# Side-chain changes in a nanobody against an HTH merR-type domain-containing protein

The target was an HTH merR-type domain-containing protein.

Target sequence: MTLGREVEGVIWMTVREAAAFTGRRVDTIYSWERRGLLTDPRRDEHGRRIYRQQQIADVEFAVRERAKRILNRQAA

Starting nanobody, numbered sequentially along the chain: QVQLVESGGGLVQAGGSLRLSCAASGNILSNGFIGWYRQTPGSQRELVATIRIEDGNYAGNTNYVDSVKGRFTISGDNAKNTVYLQMSSLKPEDTAVYYCNLLEFNTETGKSKGYWGQGTQVTVSS

All structures and effects on binding were computed, and none was measured by experiment.

1. G32L/D55S/N101L/G114T was predicted to weaken binding relative to the starting design, which served as the reference. Binder Ser55 lost the aspartate's salt bridge to target Lys68, and Leu101 could not replace the asparagine's hydrogen bond to target Gln53. The binder's Leu32 and Thr114 added no firm contact, and its Thr50 stopped bonding to the backbone of target Phe21. Giving up polar contacts for so little probably explained the decline.

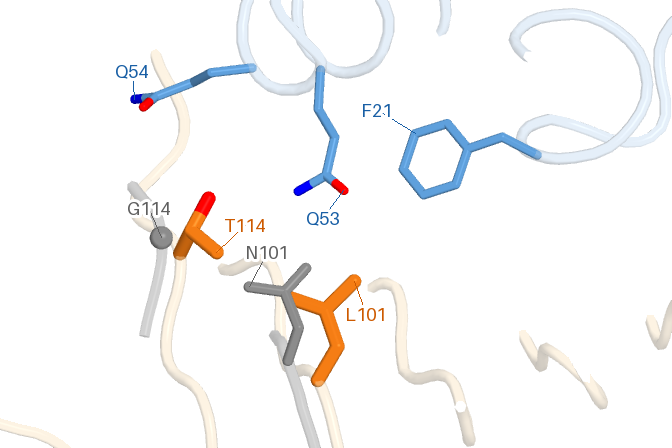
G114T and N101L near target Phe21, Gln53 and Gln54, with old side chains in gray, new ones in orange and target residues in blue. Here and below, any dashes link polar atoms that lie close in one sampled model; some don't hold up in repeat predictions, and the text doesn't count them.

2. T50G/G110Q seemed to hurt predicted binding. Binder Thr50 had rested against target Phe21 and hydrogen-bonded to its backbone, and glycine, having no side chain, did neither. Gln110 only grazed target Asp58 and Ala62. The binder shifted, and although its Asn63 took over the backbone bond, its Leu103 left target Phe21 and its Asn101 lost the bond to target Gln53.

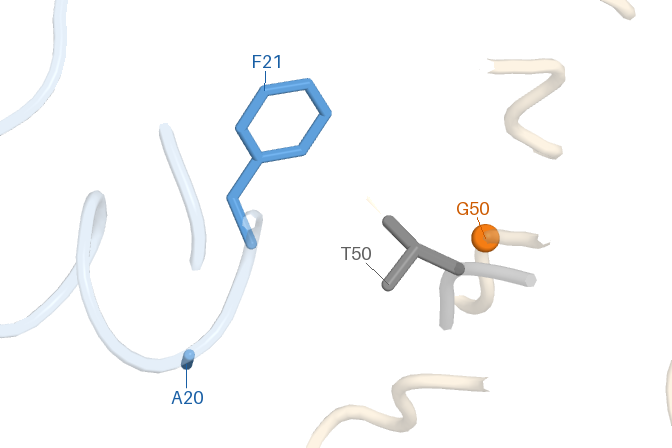
T50G beside target Ala20 and Phe21.

3. Against the reference, the D55Y/S112R mutant was predicted to bind far more weakly. No reliable complex emerged, so only the old contacts offered clues. Binder Asp55 had paired with target Lys68, while Ser112 had hydrogen-bonded to target Gln54 and Asp58. Tyrosine removed the charge from the first site, and a long arginine may have fitted the second poorly.

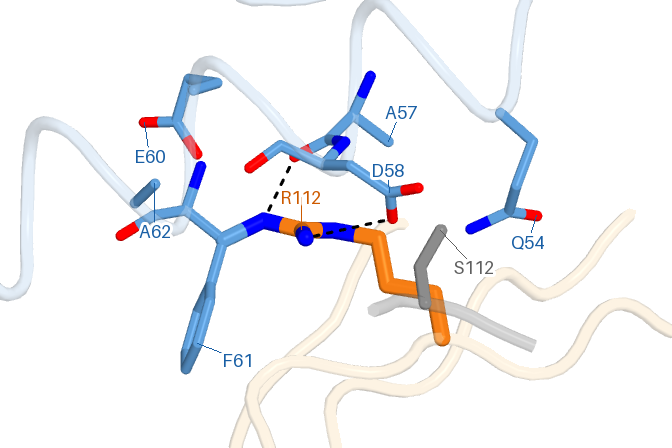
S112R with target residues including Gln54, Asp58 and Phe61.

4. In silico, F33Y/R52I/L103R/K111Y left affinity about the same, and the reference was kept. Binder Ile52 lost the arginine's salt bridge to target Glu60 and its bond to the backbone of target Thr22. In a shifted pose, however, Tyr33 hydrogen-bonded to target Glu60 and Arg103 to target Gln53, while the binder's Tyr111 made only glancing contact. The gains may have offset the losses.

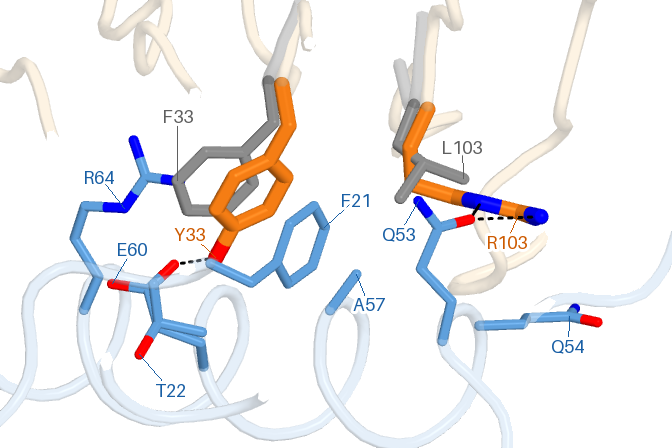
F33Y and L103R near target Phe21, Gln53, Ala57 and Glu60.

5. Carrying N101D/S112N, the binder formed a much weaker predicted interaction than the reference and could not be placed with confidence. Both changes altered hydrogen-bonding residues, as binder Asn101 had engaged target Gln53, and Ser112 target Gln54 and Asp58. The replacements were also polar, which suggested that size, charge or bond geometry mattered beyond polarity alone.

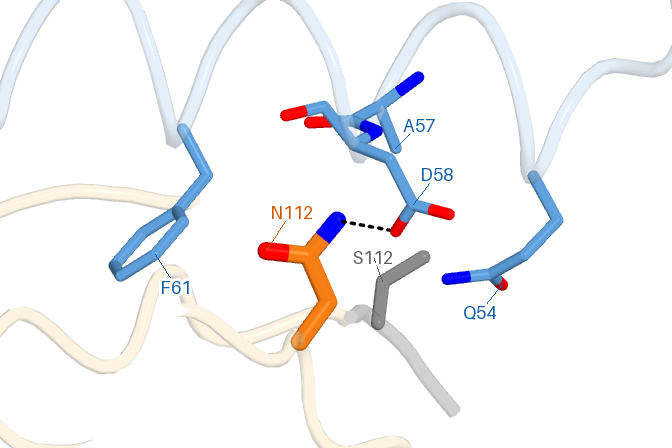
S112N among target Gln54, Ala57, Asp58 and Phe61.

6. E54F/F105S/G110E/S112Y weakened computed binding. Binder Phe54 traded a salt bridge with target Arg64 for packing, and the small Ser105 still met target Phe61 but no longer Glu65. Glu110 gained a salt bridge to target Arg69, and Tyr112 kept its backbone bonds while reaching target Ala57, Phe61 and Arg64. Yet the binder moved, losing the Leu47 packing and Thr50 hydrogen bond at target Phe21, and the losses apparently outweighed the additions.

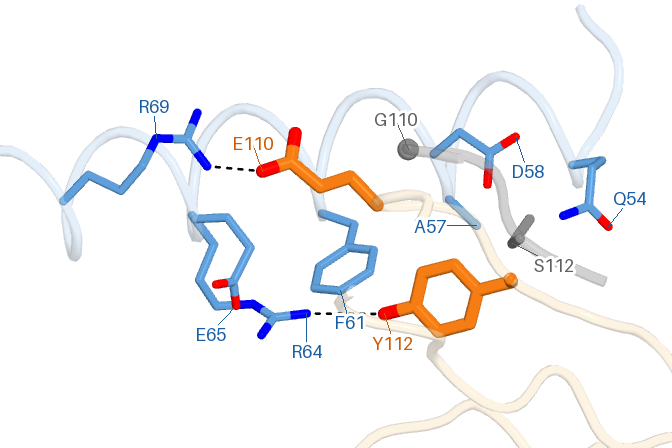
S112Y and G110E near target Asp58, Phe61, Arg64 and Arg69.

7. T50K/L103R seemed to hurt modelled binding severely, leaving no dependable pose. Binder Thr50 and Leu103 had both lain against target Phe21, so the changes put long, charged side chains beside an aromatic ring. Because L103R had been tolerated in mutant 4, T50K was the likelier cause, although the accompanying changes differed.

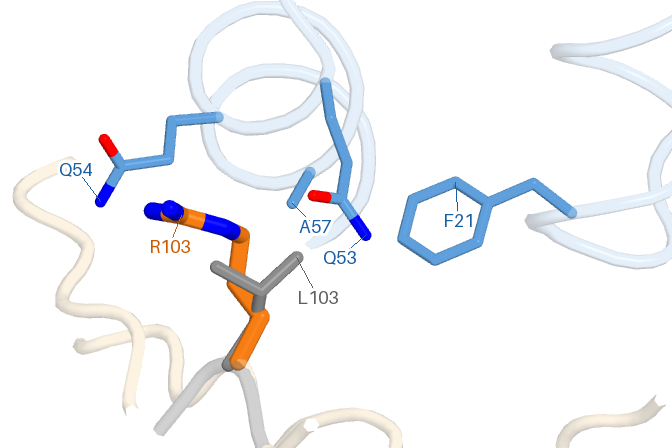
L103R laid onto the reference pose, with target Phe21, Gln53, Gln54 and Ala57.

8. Compared with the reference, the R52N/N101E mutant was expected to bind more weakly. Binder Asn52 hydrogen-bonded to target Arg64 but lost the arginine's links to target Thr22 and Glu60, and Glu101 merely brushed target Gln53. The pose also shifted, breaking the salt bridge from binder Glu54 to target Arg64 and the bond from binder Thr50 to target Phe21. Removing a positive charge near target Arg24 and Arg64 was apparently too little compensation.

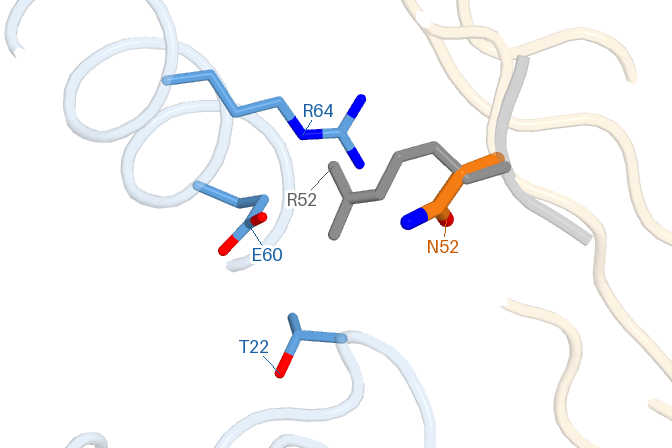
R52N beside target Thr22, Glu60 and Arg64.

9. In silico, T50Y/L103K lowered affinity sharply and gave no trustworthy structure. As in mutant 7, binder residues lining target Phe21 were replaced together. A tyrosine may have been too large for the threonine's space, and a lysine may have been costly to bury, but the two effects could not be separated.

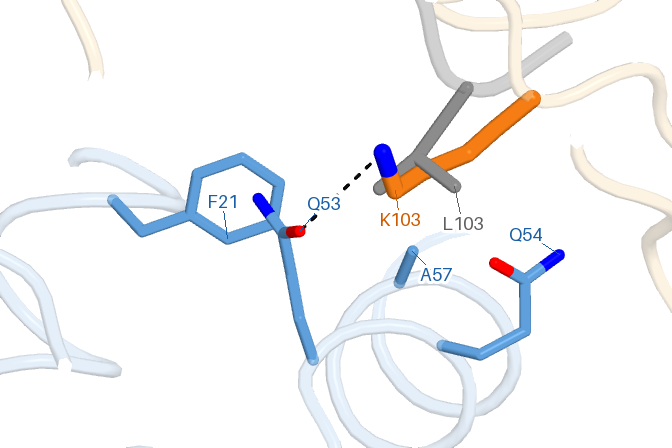
L103K near target Phe21, Gln53, Gln54 and Ala57.

10. With G32Y/F33W, the binder formed a weaker predicted interaction than the reference. Binder Phe33 had spanned target Phe21, Thr22, Glu60 and Phe61, whereas tryptophan kept only Phe21 and Thr22. The binder's Tyr32 found no lasting partner. Despite some new packing elsewhere, target Phe21 lost its hydrogen bond from binder Thr50 and its packing with binder Leu103, suggesting that the added bulk in CDR1 disturbed the neighboring fit.

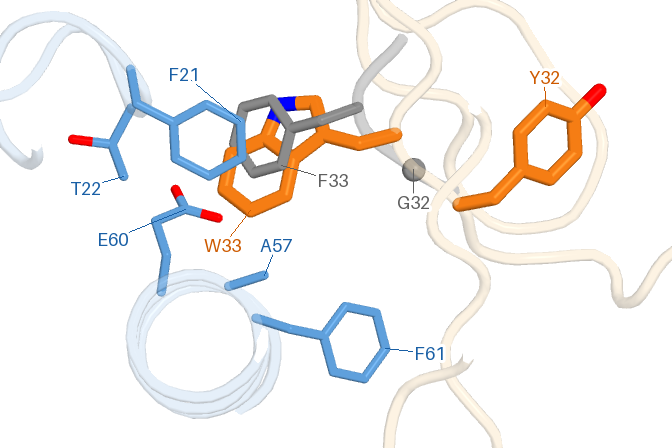
F33W and G32Y near target Phe21, Thr22, Glu60 and Phe61.

11. N31D/G32I was predicted to weaken binding. Where binder Asn31 had made only light contact, aspartate packed against target Phe61 and formed a salt bridge with target Lys68, but also sat near the like-charged target Glu65. Ile32, like the glycine, hardly met target Phe61. The contacts did not clearly explain the result; charge repulsion or the loss of glycine's backbone freedom may have contributed.

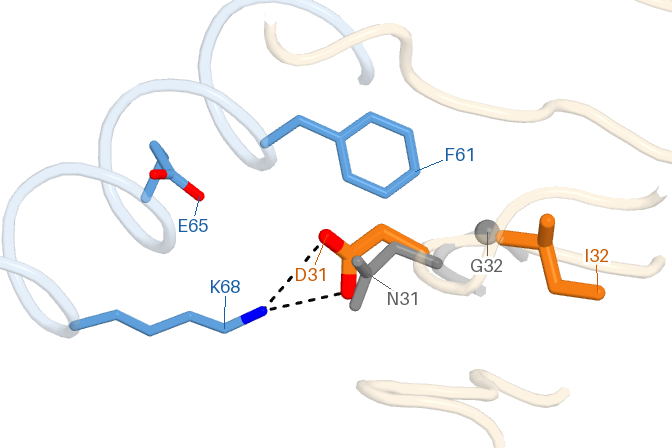
N31D and G32I beside target Phe61, Glu65 and Lys68.

12. E54W/N101T/G110K/S112L appeared to do great harm to predicted binding, and the binder's position was unresolved. Binder Trp54 lacked the charge that had paired with target Arg64, Leu112 lacked the hydroxyl that had bonded to target Asp58, and Thr101 offered a shorter reach toward target Gln53. Any of these could have mattered.

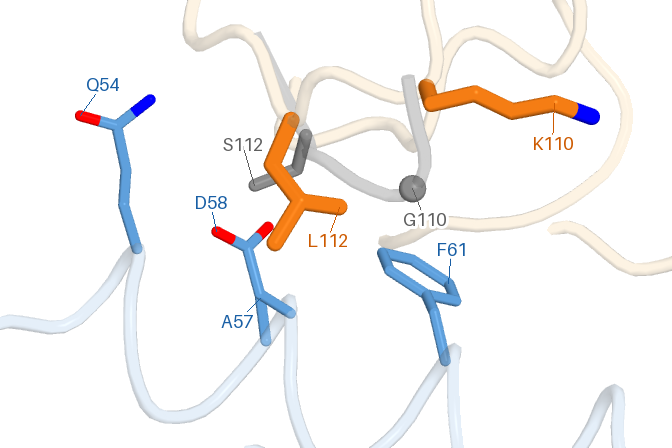
S112L and G110K laid onto the reference pose, with target Gln54, Ala57, Asp58 and Phe61.

13. Against the reference, the L103V/F105W mutant was predicted to bind more tightly. Binder Val103 still packed against target Phe21 and Gln53, while Trp105 kept target Phe61 and Glu65 and extended to Asp58. Elsewhere, binder Asn31 settled against target Phe61, and binder Trp116 bonded to the backbone of target Gly9. A smaller aliphatic residue paired with a broader ring may have seated CDR3 better along the target helix. This mutant became the reference.

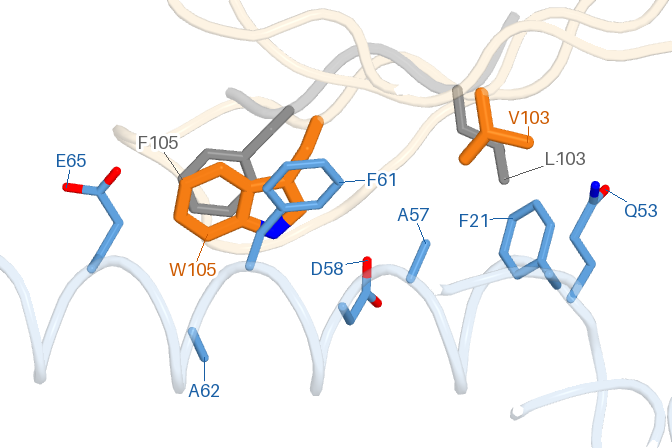
L103V and F105W near target Phe21, Gln53, Asp58, Phe61 and Glu65.

14. In silico, R52H/K113T lowered affinity relative to the new reference. Binder His52 hydrogen-bonded to target Arg64 and the Thr22 backbone but gave up the salt bridge to target Glu60, and Thr113 scarcely reached target Gln54. Binder Val103 also came away from target Phe21, and binder Glu54 lost a salt bridge that it made to target Lys68 in the reference. These losses plausibly outweighed the new bonds.

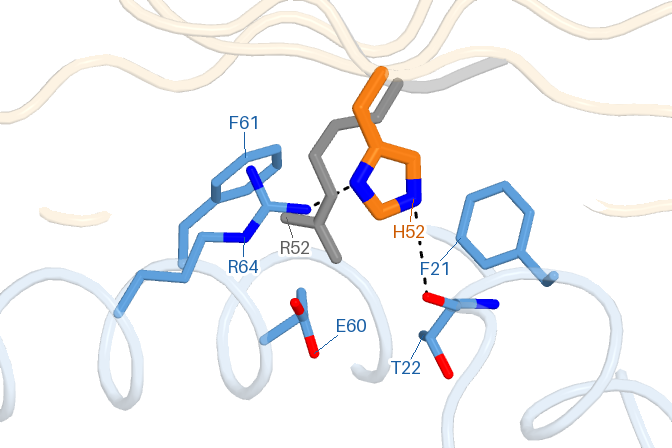
R52H among target Phe21, Thr22, Glu60, Phe61 and Arg64.

15. Carrying F33I/R52H/I53R/E108S, the binder formed a stronger predicted interaction than the reference. Binder Ile33 covered less than the phenylalanine but retained target Phe21 and Phe61. His52 now packed against target Thr22, Phe61 and Arg64 and hydrogen-bonded to Glu60, without arginine's repulsion from target Arg24 and Arg64. The binder's Arg53 made only faint contact and its Ser108 no steady one. Given mutant 14, the histidine may have needed a smaller neighbor at position 33, though no change was tested alone. All four were carried into the new reference.

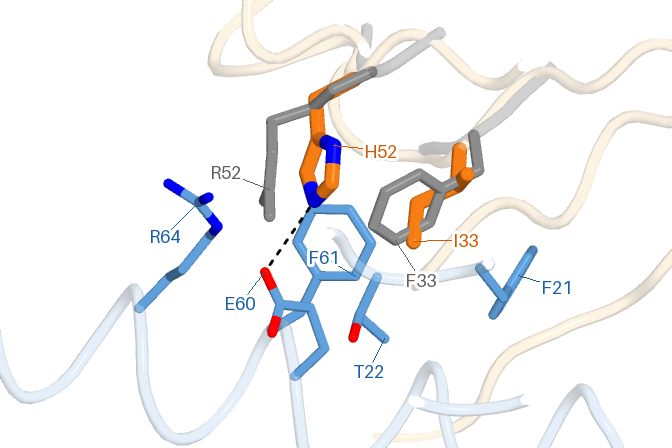
R52H and F33I among target Phe21, Thr22, Glu60, Phe61 and Arg64.

16. K113T/G114S had essentially no effect on predicted binding, and the reference stayed. Binder Thr113 skimmed target Gln54 as the lysine had, while Ser114 packed against that residue more closely than glycine. This modest addition apparently counted for little.

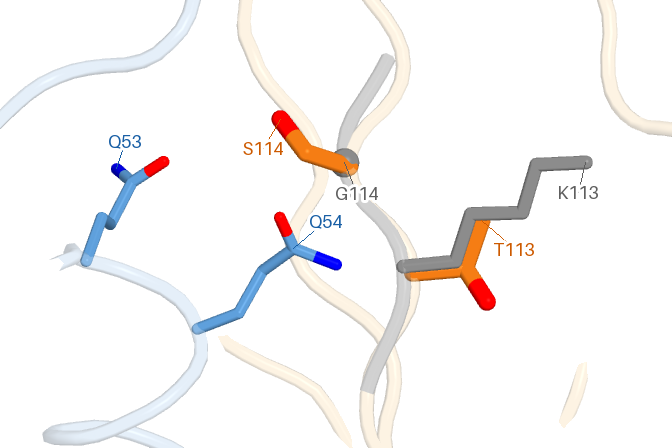
G114S and K113T beside target Gln53 and Gln54.

17. I33E/G114P seemed to hurt computed binding badly, and no convincing complex was found. Binder Ile33 had packed against target Phe21 and Phe61, an unfavorable setting for a charged glutamate. Proline may also have distorted the CDR3 backbone near target Gln54, so neither change could take sole blame.

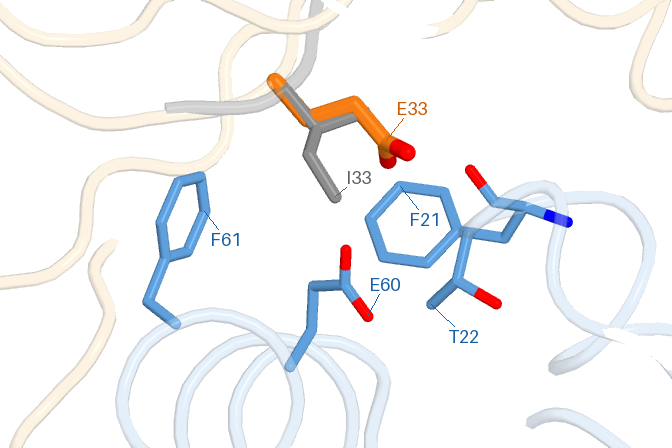
I33E laid onto the reference pose, with target Phe21, Thr22, Glu60 and Phe61.

The best design by prediction was mutant 15, which differed from the start by F33I/R52H/I53R/L103V/F105W/E108S.

Final sequence: QVQLVESGGGLVQAGGSLRLSCAASGNILSNGIIGWYRQTPGSQRELVATIHREDGNYAGNTNYVDSVKGRFTISGDNAKNTVYLQMSSLKPEDTAVYYCNLVEWNTSTGKSKGYWGQGTQVTVSS

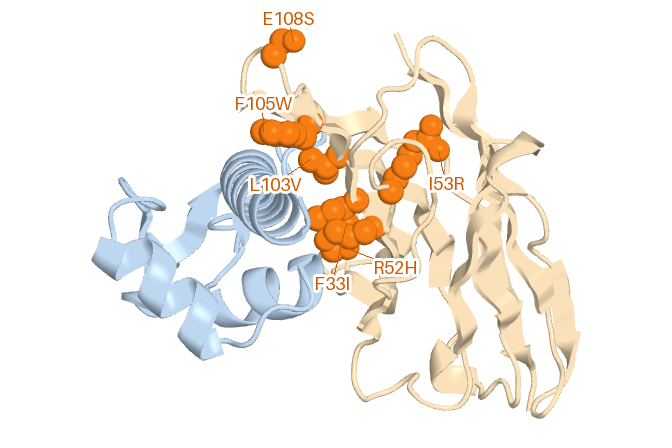
The whole final complex, with the target in pale blue, the binder in pale orange and the side chains that differ from the start as orange spheres.

The predictions favored a binder that covered target Phe21 and Phe61 with well-fitted, largely nonpolar side chains. Binder Ile33 touched both rings, Leu47, Thr50 and Val103 surrounded the first, and Trp105 lay across the second. Beside them, binder His52 bonded to target Glu60 without bringing a full positive charge toward the target's arginines. The gains came in combinations, with Val103 accompanying Trp105 and His52 accompanying Ile33, Arg53 and Ser108.

Around this core, the predictions favored keeping the binder's polar residues: Thr50 for the backbone of target Phe21, Tyr37 and Asn101 for target Gln53, Ser112 for target Gln54 and Asp58, and the acidic Glu54 and Asp55 for target Arg64 and Lys68. Every mutant that altered binder position 50, 54, 55, 101 or 112 fared worse, as did all that replaced binder Gly32, though always alongside other changes. With the same caution, the predictions argued against large residues at binder position 50, tryptophan or glutamate at 33, and new peripheral contacts gained at the expense of the fit around target Phe21.